# Mutating a minibinder against a *Pelagibacterium* protein

The target is a nuclear transport factor 2 family protein from *Pelagibacterium*.

Target sequence: MDEPERIVTSWCDAITRRDKDAFLGLCHEAVAFYGPEGAGVGHEVVSDWFDAEPMRITIKDMRTDGLTVRLDHHIDWLDANGDVEYEADNAAQIEIRDAKVYSYRRVEEPPHVAEDPVVSP

Starting binder: MRAELEKELPSGLVVRVILELDDETYEILRRKAERLGFLNREEGTEDPEERAALRKVRVYIQLPPGAEGFTADDAEDVRLESILRAIERQQ

Modelled complex:
């Protein structure tokens, strides 16, 4: 398994386990999360996203080109009881720098089932 | 503290930047503003207090439609320049 894929796997696992310290430790200081209206940059922005967006990520496939990982994932968004409130299959592009997640951008086909993914602006 | 700025990239793309930071973070960065004028994504800073303060700045970059060429490197450059500009404007 390539090192970028190990990083992405650990990063997704930290999100699923709700391990915020591990998640932030795998995020570059200038990490950028892309949404429909722009990007949020830095640890405080992604910390807010982590807290606001409890989710479980199941990795379906990864393809790596250098330090860029194309990730196909299933996301379950959880309510306060831990029950799935929304779910989607979508793709993301993740860039790695200095052994950390440097950018995360969902590359979506809109789901034809009733859910909308939420990303930080 | 909250600041709103516009930044024109070398490509001609204009982005709107919103910054949020607490007063303690602002004071640390203001005190170091002379040094911050040389920050970029390739040089960084070795000062632990400066690095910790920079991590505490929330940066939101609003992209116009058709901004497909906006990269993570662009985002980092916009972040660093916008922080410096916001601090300088408040002095």

All structures and binding outcomes here are computational predictions, and none has been measured.

## Mutant 1

Q: Binder Glu76, in helix 3, packs against target Ala30 and Tyr102 and hydrogen-bonds to the latter. What does Glu76Leu do to predicted binding, compared with the parent (the best design so far)?

A: It impairs it, and no reliable pose emerges. Leucine cannot form the hydrogen bond, and its branched side chain may fit poorly here.

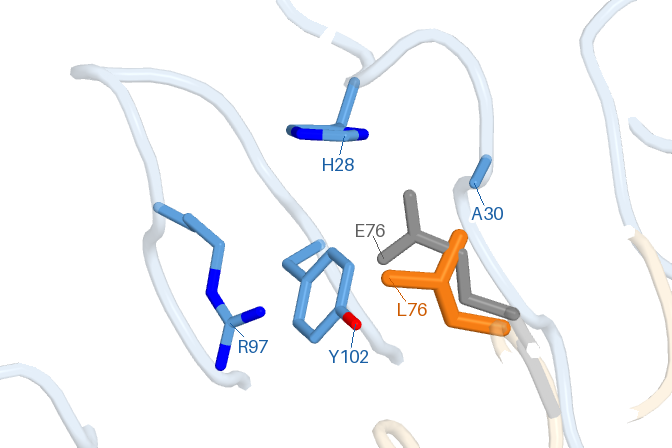
Glu76Leu near target His28, Ala30, Arg97 and Tyr102, with the old side chain gray, the new one orange and target residues blue. In every panel, a dashed line is a polar contact in that particular model; a bond that most other predictions lack is treated as absent in the text.

## Mutant 2

Q: Binder Phe70, in a loop, rests on target Tyr34 and makes a backbone hydrogen bond to target Arg105. Where does Phe70Met + Glu76Leu land relative to the parent?

A: Far below it in predicted binding, with an uncertain pose. The drop exceeds that of Glu76Leu alone, suggesting that flexible methionine replaces the aromatic ring poorly.

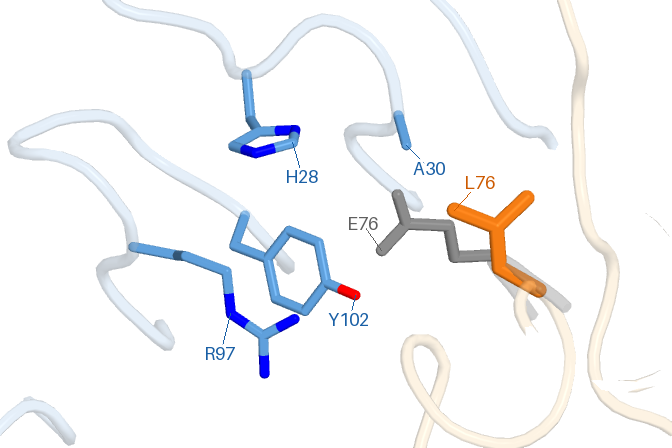
Glu76Leu, laid onto the parent's pose, near target His28, Ala30, Arg97 and Tyr102.

## Mutant 3

Q: Binder Tyr60, in strand 3, packs against target Val45, while Glu76 contacts target Ala30 and Tyr102. Would the binder bind better or worse after Tyr60Lys + Glu76Val?

A: Worse, the prediction says, and its placement is unclear. Lysine may cover valine less well than a ring does, but either mutation could be responsible.

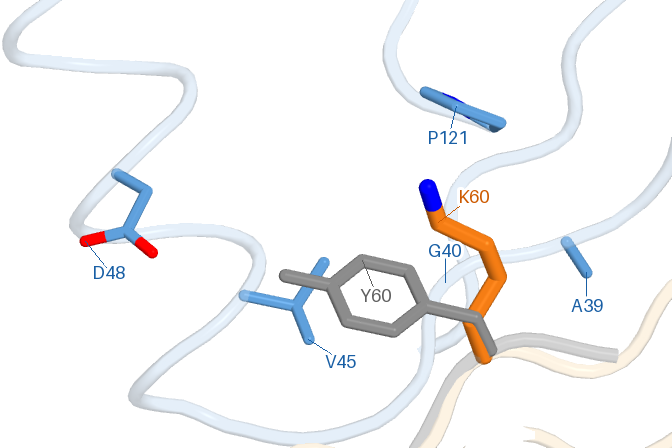
Tyr60Lys, laid onto the parent's pose, near target Ala39, Gly40, Val45, Asp48 and Pro121.

## Mutant 4

Q: Binder Ile61, in strand 3, pairs its backbone with target Ala39 and packs on target Val41. Binder Ala75, in helix 3, grazes target Ala32, Tyr34 and Val41. Is binding enhanced by Ile61Tyr + Ala75Ser?

A: No, predicted binding is greatly diminished, with no dependable pose. A bulky tyrosine may crowd this nonpolar patch, or serine may be too polar for it.

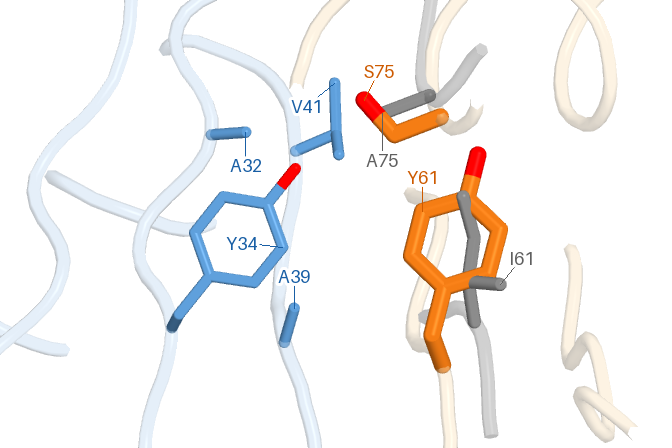
Ile61Tyr + Ala75Ser near target Ala32, Tyr34, Ala39 and Val41.

## Mutant 5

Q: Binder Ala72, in helix 3, makes backbone hydrogen bonds to target Tyr34 and Tyr102 and packs on the latter. Explain what Ala72His does to binding.

A: It impairs predicted binding and leaves the pose unresolved. The helix probably sits too close to these tyrosines to accommodate a ring.

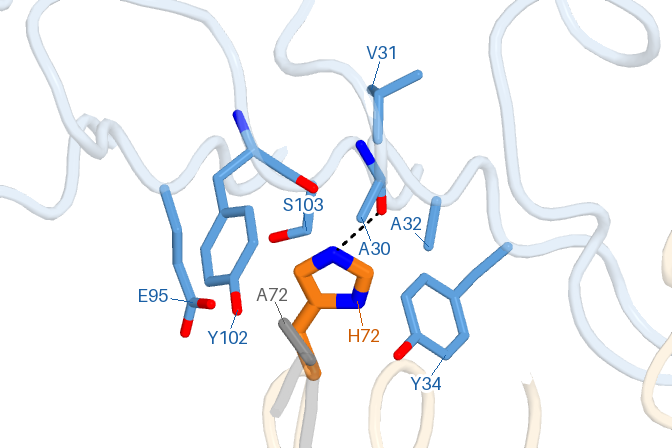
Ala72His near target Ala32, Tyr34, Glu95 and Tyr102.

## Mutant 6

Q: Binder Arg55, in helix 2, packs and forms a salt bridge with target Glu29, while Tyr60 covers target Val45. Where does Arg55Lys + Tyr60Leu land relative to the parent?

A: Far below it, as modelled, without a trustworthy pose. Charge and hydrophobicity are preserved, so the reach of arginine or the flat face of tyrosine may matter.

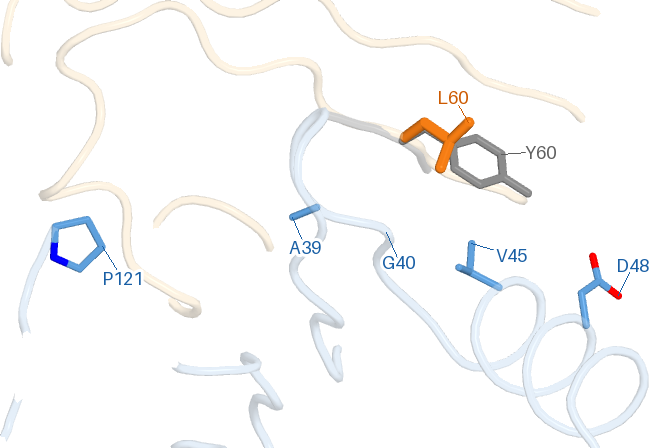
Tyr60Leu near target Ala39, Gly40, Val45, Asp48 and Pro121.

## Mutant 7

Q: Binder Gln62, in strand 3, only brushes target Glu37. Would the binder bind better or worse after Gln62Tyr?

A: Worse, by prediction, and the pose becomes uncertain. So marginal a contact does not explain the loss.

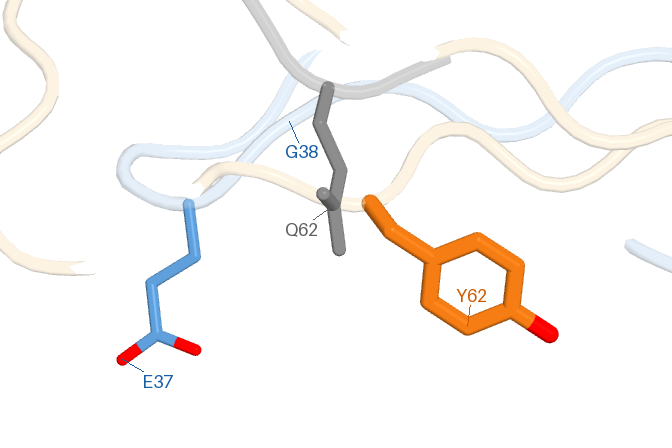
Gln62Tyr near target Glu37 and Gly38.

## Mutant 8

Q: Binder Ile61 rests on target Val41, and Glu76 hydrogen-bonds to target Tyr102. Is binding enhanced by Ile61Ala + Glu76Arg?

A: No, computed binding is diminished, with no clear placement. Alanine may leave a gap over Val41, and the new arginine may repel target Arg97.

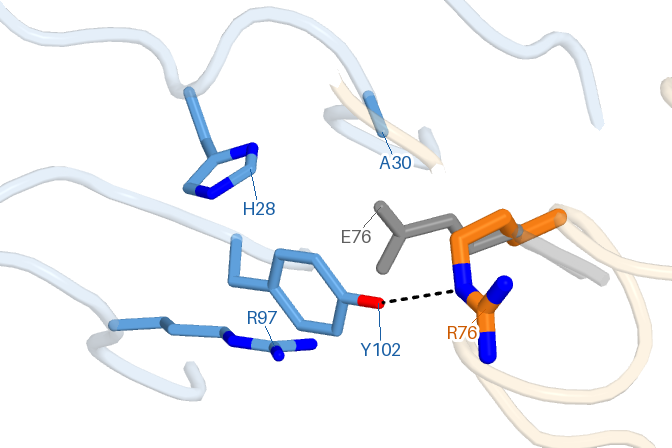
Glu76Arg near target His28, Ala30, Arg97 and Tyr102.

## Mutant 9

Q: Binder Arg79, in helix 3, lies against target Val41. Explain what Arg79Phe does to binding.

A: It enhances predicted binding, and this mutant becomes the parent. Phe79 keeps the Val41 contact, and binder Arg51 now packs on target Glu29. A nonpolar ring probably suits valine better than a charged side chain does.

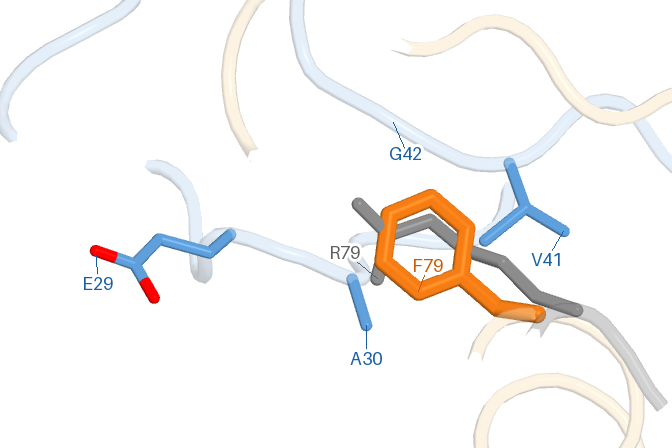
Arg79Phe near target Glu29, Ala30, Val41 and Gly42.

## Mutant 10

Q: Binder Glu42, in a loop, has no stable target contact. Glu76 now forms a salt bridge with target Arg97, besides its contacts with target Ala30 and Tyr102. Where does Glu42Ser + Glu76Ala land relative to the parent?

A: Above it in predicted binding, so both mutations carry forward. Ser42 makes no lasting contact, and Ala76 retains only the packing on Tyr102. Binder Ala72 loses its hydrogen bond to that tyrosine, and binder Arg55 approaches the like-charged target Lys100.

These changes do not explain the gain, and neither mutation can claim it alone. Glu76's polar contacts appear dispensable in this setting, and alanine may fit where leucine does not.

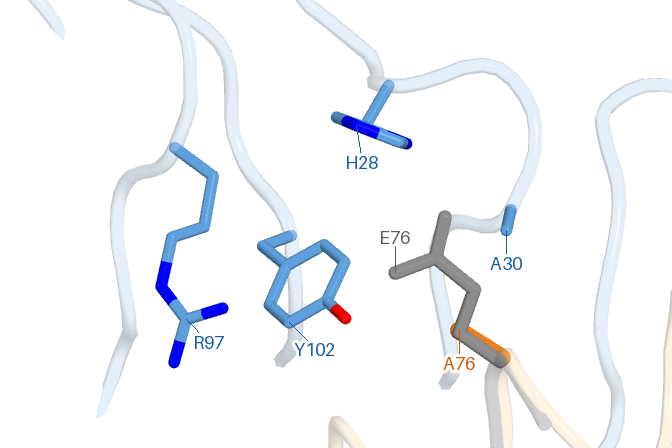
Glu76Ala near target His28, Ala30, Arg97 and Tyr102.

## Mutant 11

Q: Binder Tyr60 packs against target Val45 and Pro121, and Phe79 against target Ala30 and Val41. Would the binder bind better or worse after Tyr60Thr + Phe79Tyr?

A: Much worse, the prediction says, with no convincing pose. Threonine may be too small to cover Val45, or the added hydroxyl at 79 may sit badly on a nonpolar surface.

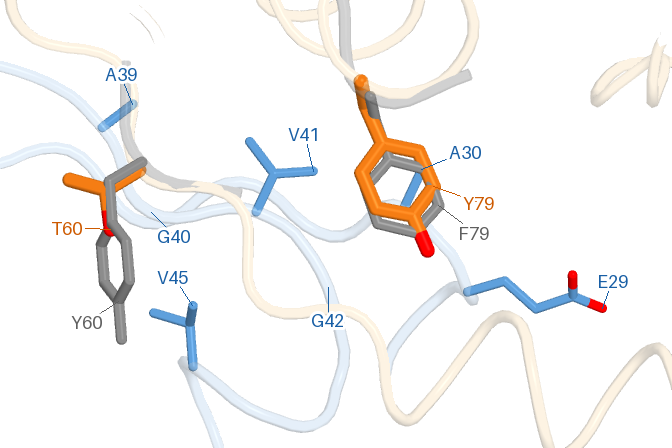
Tyr60Thr + Phe79Tyr near target Ala30, Val41 and Val45.

## Mutant 12

Q: Binder Lys7, in strand 1, has no steady contact with the target. Is binding enhanced by Lys7Glu?

A: No, predicted binding is essentially unaltered, and the parent stays. Glu7 is also clear of the target, which likely makes the charge reversal unimportant.

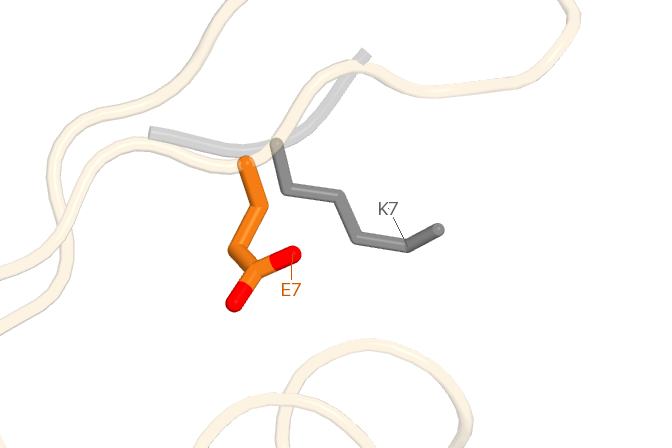
Lys7Glu, with no target residue close enough to draw.

## Mutant 13

Q: Neither binder Phe38, in helix 1, nor Glu50, in helix 2, consistently touches the target. Explain what Phe38Ile + Glu50Leu does to binding.

A: It enhances predicted binding, giving a new parent. Neither new residue makes a steady contact, but binder Arg41 gains a backbone hydrogen bond to target His28, and binder Arg55 no longer sits close to target Lys100. The pair may act indirectly, by adjusting these helices and the loop between them.

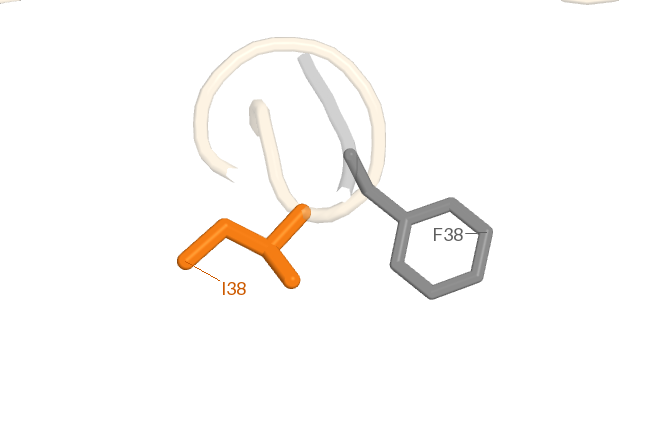
Phe38Ile, with the old binder laid onto the new pose and no target residue close enough to draw.

## Mutant 14

Q: Binder Lys7 still lacks a stable target contact. Where does Lys7Glu land relative to the new parent?

A: On par in predicted binding, so it is not kept. Glu7 again stays off the interface.

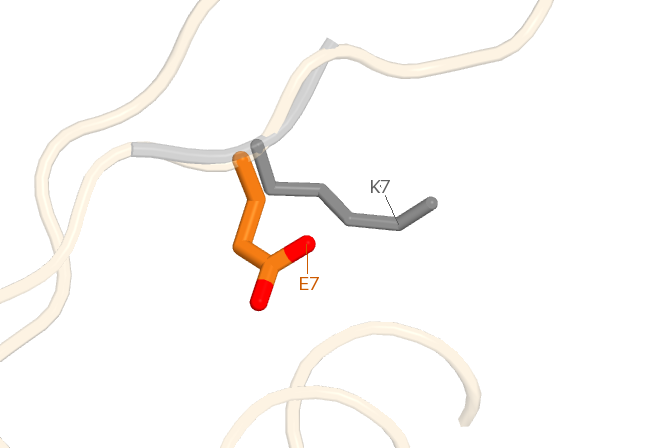
Lys7Glu, with no target residue near enough to show.

## Mutant 15

Q: Binder Tyr60 covers target Val45. Leu63, also in strand 3, pairs its backbone with target Glu37 and packs on target Gly38. Would the binder bind better or worse after Tyr60Arg + Leu63Ile?

A: Worse, as modelled. Ile63 preserves both contacts, whereas Arg60 leaves Val45 and merely skims target Ala39. That lost packing is the likelier cause, though the mutations are not tested separately.

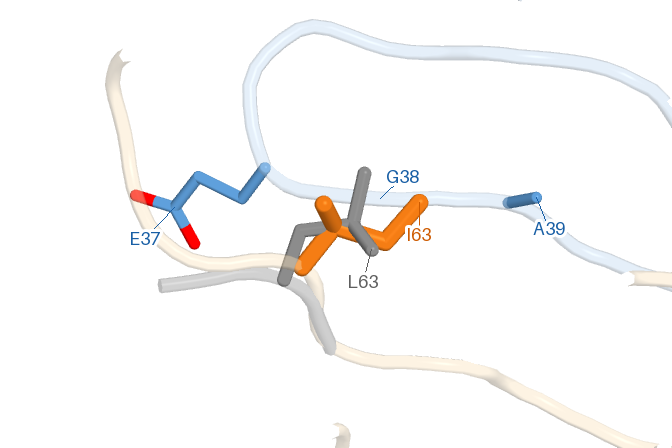
Leu63Ile near target Glu37, Gly38 and Ala39.

## Mutant 16

Q: Binder Arg41, in a loop, makes a backbone hydrogen bond to target His28, while Lys7 remains off the interface. Is binding enhanced by Lys7Glu + Arg41Pro?

A: No, it is predicted to be essentially unaltered, and the parent stands. Glu7 makes no steady contact, Pro41 keeps the hydrogen bond, and binder Ser42 adds another to His28. Position 41 seems to contribute mainly through its backbone.

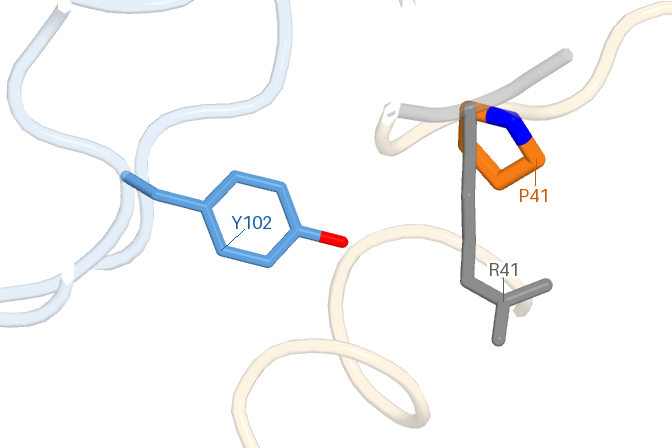
Arg41Pro near target Tyr102.

## The best design

Mutant 13 is best overall, carrying Phe38Ile + Glu42Ser + Glu50Leu + Glu76Ala + Arg79Phe. It is predicted to bind far better than the starting design, with a confidently modelled interface.

Final binder: MRAELEKELPSGLVVRVILELDDETYEILRRKAERLGILNRSEGTEDPELRAALRKVRVYIQLPPGAEGFTADDAADVFLESILRAIERQQ

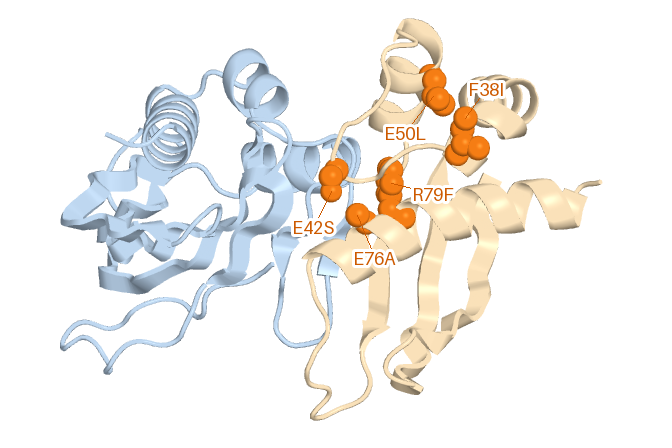
The final complex, with the target pale blue, the binder pale orange and the mutated side chains as orange spheres.

## What this target wants

The predictions favor a binder strand whose backbone, at Val59, Ile61 and Leu63, pairs with target Val41, Ala39 and Glu37. They favor nonpolar cover for target Val41, from binder Ile61 and Phe79, and aromatic rings at binder 60 and 70, against target Val45 and Tyr34. Small side chains at binder 72 and 76 suit target Tyr102, which also hydrogen-bonds to binder Asp73. Binder Arg55 forms a salt bridge with target Glu29, as binder Arg58 does with target Glu44 and Asp48.

On the binder, the predictions argue against histidine at 72, tyrosine at 62 and leucine at 76. Replacing Tyr60, Ile61 or Phe70 also looks risky, though each is tested only alongside another mutation. Charge at position 7 appears to matter little, yet other residues outside the interface can still shift predicted binding.